# Side-chain swaps in a minibinder for diaminopimelate epimerase

The starting design was a 75-residue helical minibinder, modelled against bacterial diaminopimelate epimerase. All structures and outcomes described here were computed, and none was confirmed by experiment.

Target sequence: MIKFTKMSASGNDFVVIDNREKQILDTGSWMLDFVRKVCKRKMGIGADGVLLIESSSKADFKMRVFNPDGGEVEMCGNGARCVALYESKVSLGDLESPRDERQGPPKDKPTGQAKSKVQGRNPKPETRNPKLKIETRAGILEAEVASGDRVKIKMGEPTDTRLNFNLLVDNKEYKVHSINTGVPHVVLFTEDLEKAKVKEIGKKIRYHQKFAPAGTNVNFIKVRDKDSLDIRTYERGVEDETLACGTGACASAIVSHLLGRTKSPTKMYTKSGSILTIYFDSSDAKITNLYLEGDAEIIYQGELV

Starting binder sequence: KLPYNPDELDKIVEPLQILLYRLKKTDDPEEKRRIKEEMRRLLEEYEKEASKYEAEEEEEEEVESVIRAYRKLIR

The binder sat mainly on the end of a target helix, bearing Lys203, Arg206 and Tyr207, and on the following loop, from His208 to Gly215. Binder helix 1 ran along both and also reached target Leu168 and Asp170, while helix 3 lay against the loop. Two target residues were especially well surrounded. Gln209 met binder Tyr4, Leu9, Asp10, Val13, Tyr46, Glu62 and Val66, and Pro213 met binder Gln17, Leu20, Ala69, Tyr70 and Leu73.

Each mutant carried one swap in the binder and was compared with the parent sequence, meaning the best design up to that point.

Mutant 1. Y4D put aspartate in place of a loop tyrosine that hydrogen-bonded to target Gln209. The swap was expected to hurt badly and was dropped. The mutant could not be placed reliably on the target, so its contacts were unknown. Aspartate is much shorter than tyrosine and probably could not reach the same partner.

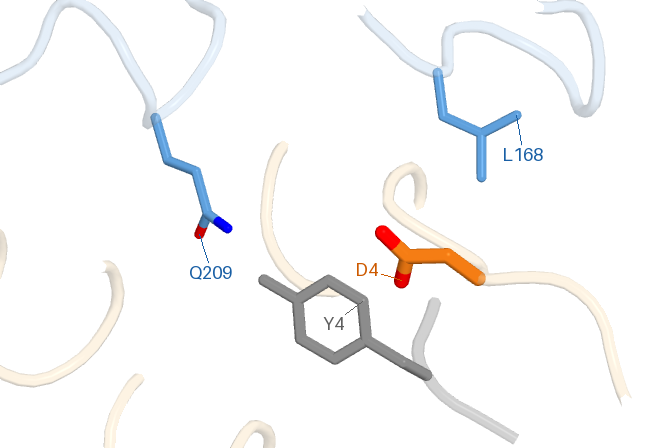
Y4D laid onto the parent's pose, with the old side chain in gray, the new one in orange, and target Leu168 and Gln209 in blue. Dashes in these pictures mark polar contacts in a single prediction; only those that persist from model to model count as bonds in the text.

Mutant 2. E62K reversed the charge of a helix 3 glutamate that lay against target Gln209 and Lys210, hydrogen-bonded to both and formed a salt bridge with the lysine. This was expected to hurt severely, and Glu62 stayed. No dependable binding arrangement emerged, plausibly because attraction to Lys210 had become repulsion.

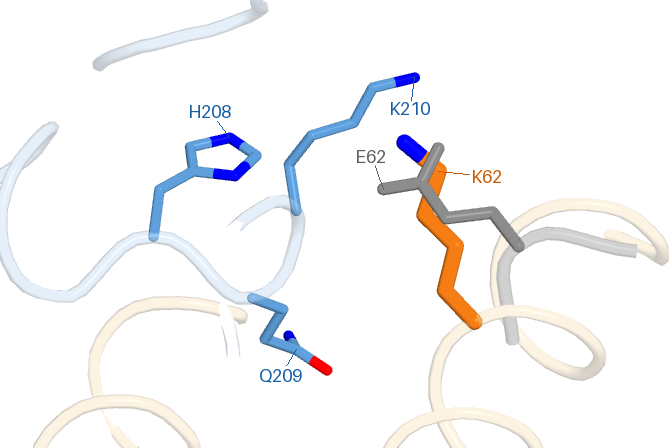
E62K beside target His208, Gln209 and Lys210.

Mutant 3. L20Y placed tyrosine on helix 1, where leucine had rested against target Pro213. The change was expected to help, and the mutant became the parent sequence. Tyr20 kept the proline contact and also reached target Ala214, so the gain may have come from covering more of this small nonpolar patch.

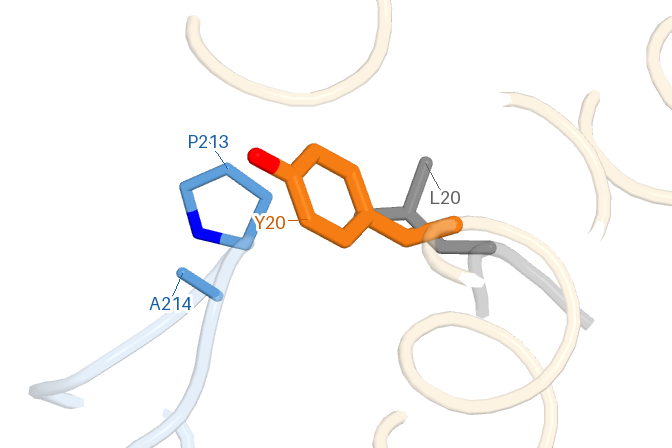
L20Y with target Pro213 and Ala214.

Mutant 4. Q17M introduced methionine on helix 1. In the parent sequence, Gln17 touched target Tyr207 and Pro213 and hydrogen-bonded to Arg206 and the backbone of Gly215. Expected to help greatly, the swap was carried forward alongside L20Y. Met17 gave up both hydrogen bonds and nestled against target Tyr207, Ala212 and Gly215. A flexible, nonpolar chain probably suited this spot better than an amide, whose hydrogen bonds must repay the cost of shedding water.

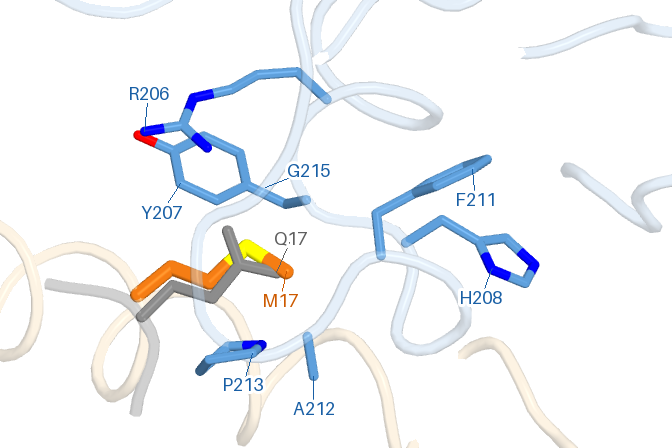
Q17M among target Arg206, Tyr207, Ala212, Pro213 and Gly215.

Mutant 5. L9F enlarged a helix 1 leucine that leaned on target Gln209. The swap was expected to hurt a great deal and was not kept. Phe9 only grazed Gln209, binder Glu62 lost its hydrogen bond to that residue, and binder Tyr20 lost contact with target Pro213, although binder Asp7 gained a hydrogen bond to the backbone of target Asp170. These scattered changes suggested that the rigid ring had shifted the binder's seating.

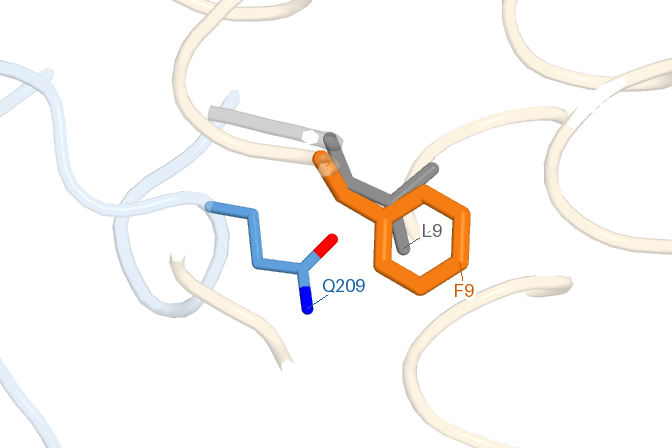
L9F next to target Gln209.

Mutant 6. V13T exchanged a methyl group for a hydroxyl on a helix 1 valine that contacted target Gln209. Small as it was, the change was expected to hurt badly, and valine was retained. Thr13 still touched Gln209 and added a hydrogen bond to the backbone of target Tyr207, while binder Asp7 again bonded to target Asp170. Burying the hydroxyl may have cost more than these bonds returned.

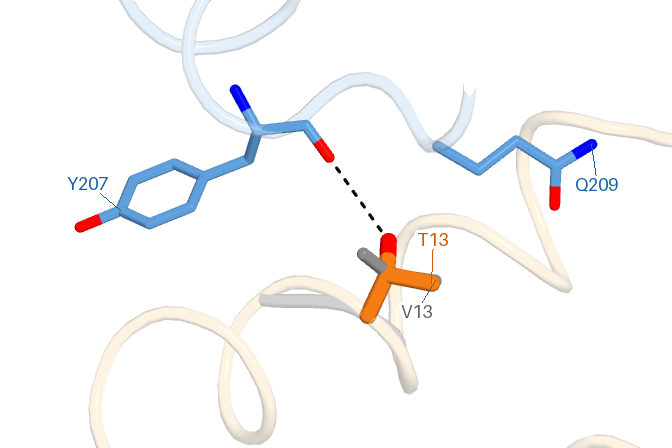
V13T with target Tyr207 and Gln209.

Mutant 7. L9N replaced the leucine lying against target Gln209 with a polar asparagine. This was expected to hurt heavily, leaving the parent sequence unchanged. The binder's position became too uncertain to read contacts from. Taken with L9F, the result suggested that this site needed both the shape and the nonpolar character of leucine.

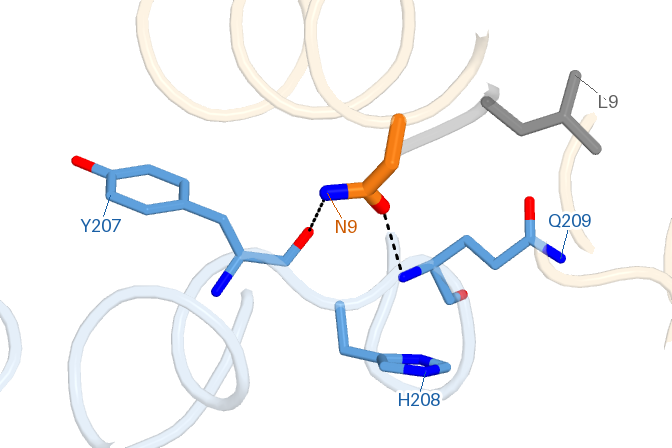
L9N near target Tyr207, His208 and Gln209.

Mutant 8. E14R put arginine on helix 1, where glutamate had formed a salt bridge with target Lys203 and rested on Tyr207. The reversal was expected to hurt sharply and was discarded. Arg14 kept the tyrosine contact but brought a positive charge close to Lys203, and binder Asp10 lost contact with target His208. Repulsion in place of a salt bridge was the likely cause.

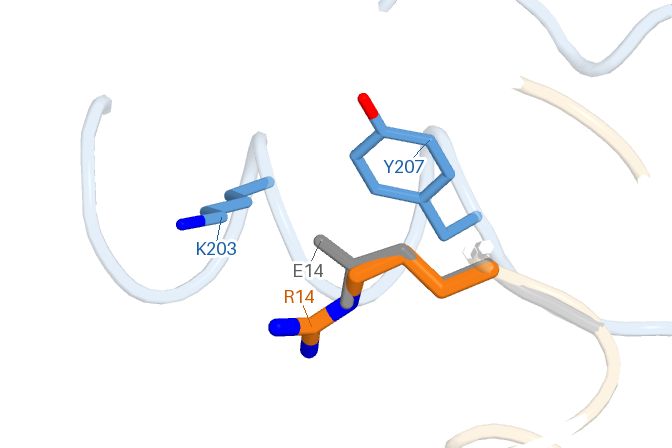
E14R beside target Lys203 and Tyr207.

Mutant 9. Y70W substituted tryptophan for a helix 3 tyrosine that covered target Ala212 and Pro213 and hydrogen-bonded to the proline's backbone. The swap was expected to hurt greatly, so Tyr70 remained. The prediction offered no trustworthy placement for this mutant. Tryptophan is bulkier and lacks the hydroxyl, so it may have been unable to stack and hydrogen-bond in the same space.

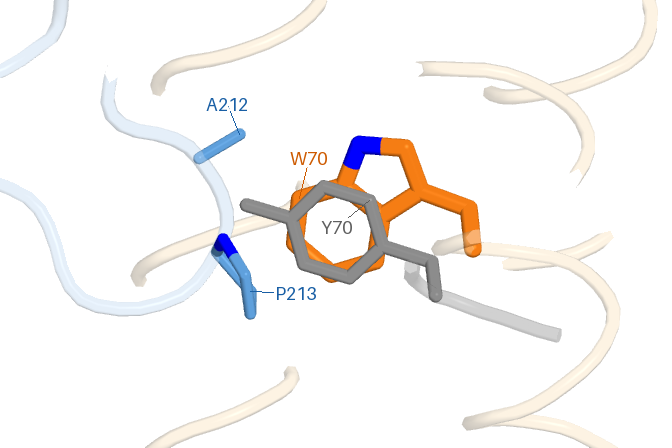
Y70W with target Ala212 and Pro213.

Mutant 10. E14W traded the glutamate that paired with target Lys203 and touched Tyr207 for a large, neutral aromatic residue. It was expected to hurt and was set aside. Trp14 lay against both target residues and hydrogen-bonded to Tyr207, but apparently this did not make up for the salt bridge. The order at this position, negative ahead of neutral ahead of positive, was consistent with charge being the main influence.

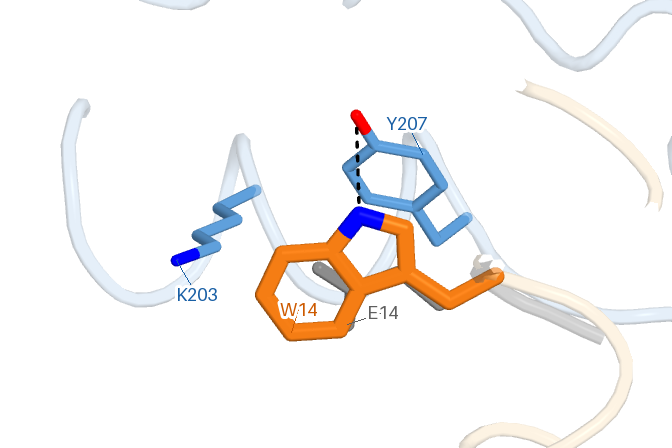
E14W beside target Lys203 and Tyr207.

Mutant 11. Y20V shrank the helix 1 tyrosine that spanned target Pro213 and Ala214. The expected effect was negligible, and the parent sequence kept Tyr20. Val20 touched the same pair, while binder Met17 exchanged its contact with target Ala212 for one with Pro213. Valine and tyrosine both reached Ala214 where leucine had not, so that contact may have mattered more than size or aromaticity.

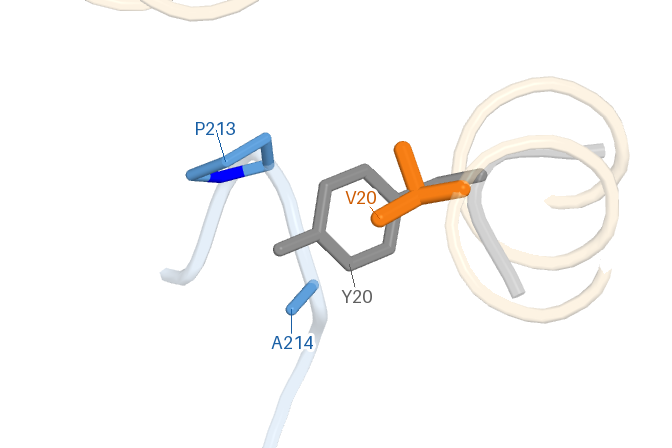
Y20V with target Pro213 and Ala214.

Mutant 12. K25G removed the side chain of a helix 1 lysine that had no consistent contact with the target. This was expected neither to help nor to hurt, and it was not adopted. Gly25 likewise found no lasting partner. Binder Tyr21 newly touched and hydrogen-bonded to target Arg236, but the contacts did not explain why this brought no benefit.

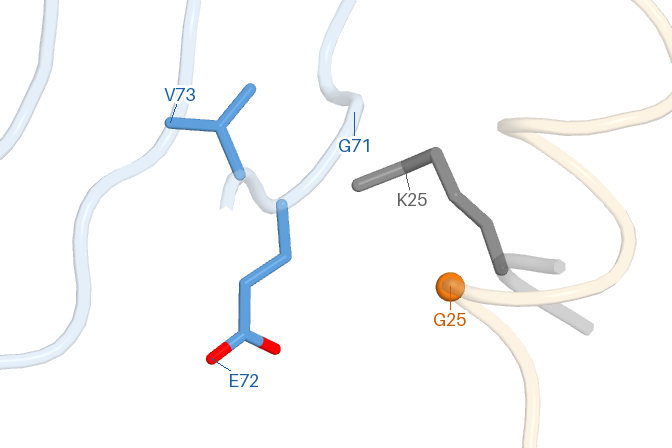
K25G shown with target Gly71, Glu72 and Val73.

Mutant 13. P6V put valine near the start of helix 1, where proline had touched target Leu168. The swap was expected to help and joined L20Y and Q17M in the parent sequence. Val6 held on to Leu168 and also met target Gln209, which probably improved the enclosure of that glutamine. The hydrogen bond from binder Asp7 to target Asp170 reappeared too, though it had also done so in two poor mutants and was therefore a weak explanation.

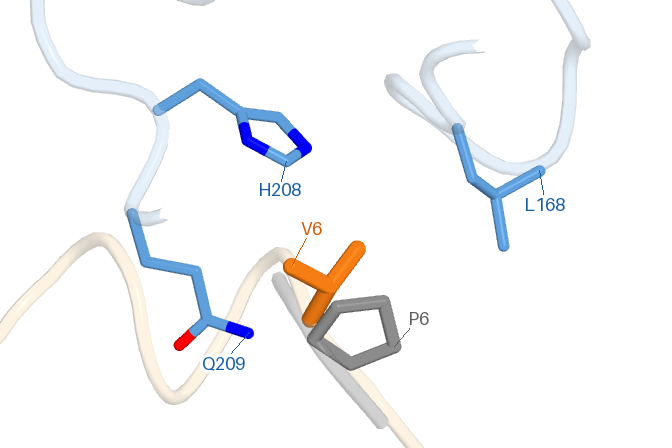
P6V among target Leu168, His208 and Gln209.

Mutant 14. E62Q neutralized the helix 3 glutamate that hydrogen-bonded to target Gln209, formed a salt bridge with Lys210 and lay against both. The change was expected to hurt, and glutamate stayed. Gln62 still touched both residues and bonded to the backbone of Gln209, but the salt bridge was gone. As at position 14, removing the charge cost less than reversing it, pointing to a preference for an acidic side chain.

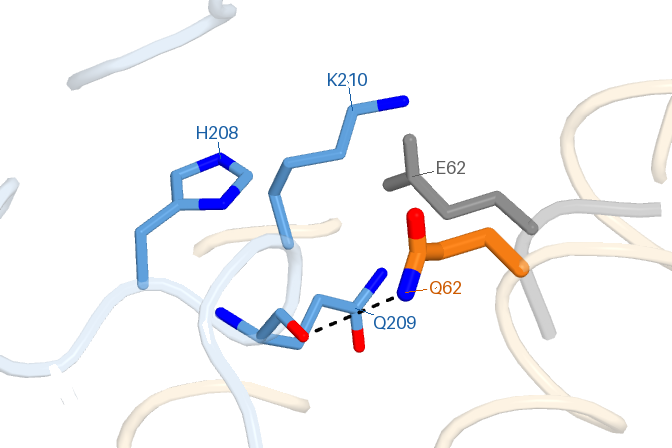
E62Q beside target His208, Gln209 and Lys210.

Mutant 15. L73I moved the branch point of a helix 3 side chain that bordered target Pro213. Essentially no difference was expected, and Leu73 was kept. Ile73 maintained the proline contact, although binder Ala69 lost its own. The position seemed to accept either aliphatic shape.

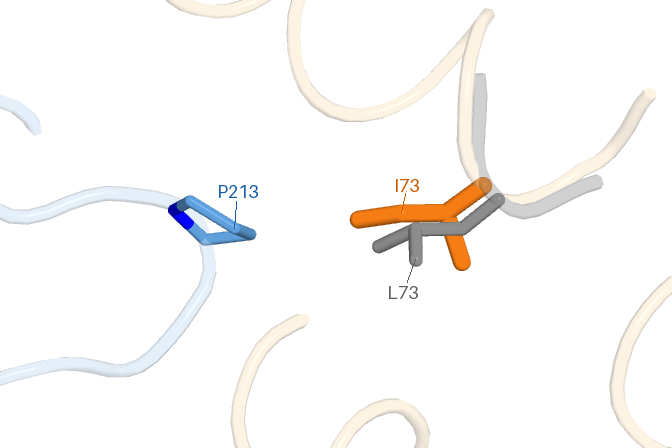
L73I next to target Pro213.

Mutant 16. Y46K placed lysine on helix 2, where tyrosine had hydrogen-bonded to target Gln209. This was expected to hurt severely and was not carried forward. The modelled complex was too uncertain to show new contacts. A flexible, charged chain was probably a poor substitute for a ring that held its hydroxyl in position.

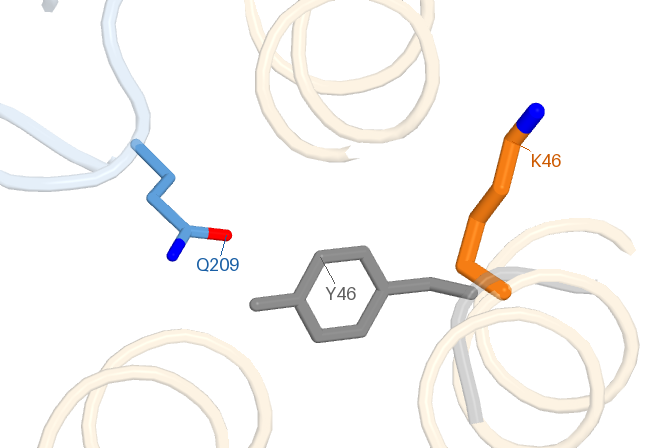
Y46K laid onto the parent's pose, with target Gln209.

The best design overall was P6V/Q17M/L20Y, and its predicted interface was far better than that of the starting design.

Final binder sequence: KLPYNVDELDKIVEPLMILYYRLKKTDDPEEKRRIKEEMRRLLEEYEKEASKYEAEEEEEEEVESVIRAYRKLIR

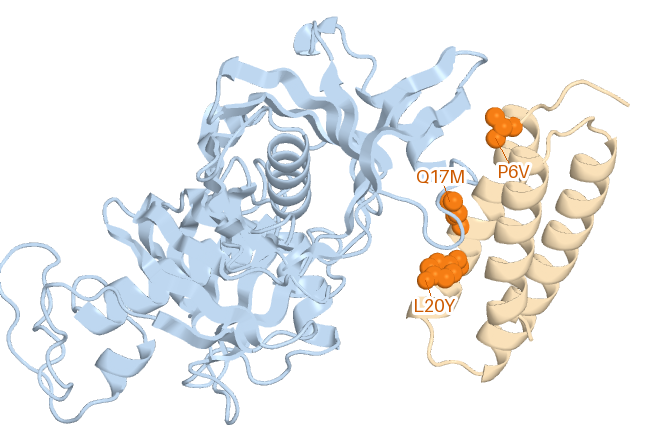
The whole final complex, with the target in pale blue, the binder in pale orange and the side chains changed by P6V/Q17M/L20Y as orange spheres.

The predictions favored a binder that enclosed target Gln209 with two kinds of side chain: hydrogen-bonding partners at Tyr4, Tyr46 and Glu62, and modestly sized aliphatic groups at Val6, Leu9 and Val13. They also favored acidic residues at binder positions 14 and 62, opposite target Lys203 and Lys210. Around target Tyr207 and the stretch from Ala212 to Gly215, they preferred largely nonpolar cover from the binder: methionine at 17, tyrosine or valine at 20, leucine or isoleucine at 73, and tyrosine, with its bond to the target backbone, at 70.

They argued against removing or reversing either acidic charge, putting polar groups at binder positions 9 and 13, adding bulk at 9 or 70, and replacing Tyr4 or Tyr46 with the charged residues tried. Hydrogen bonds alone were a poor guide to predicted binding: V13T added them and was expected to hurt badly, whereas Q17M gave them up and was expected to help most.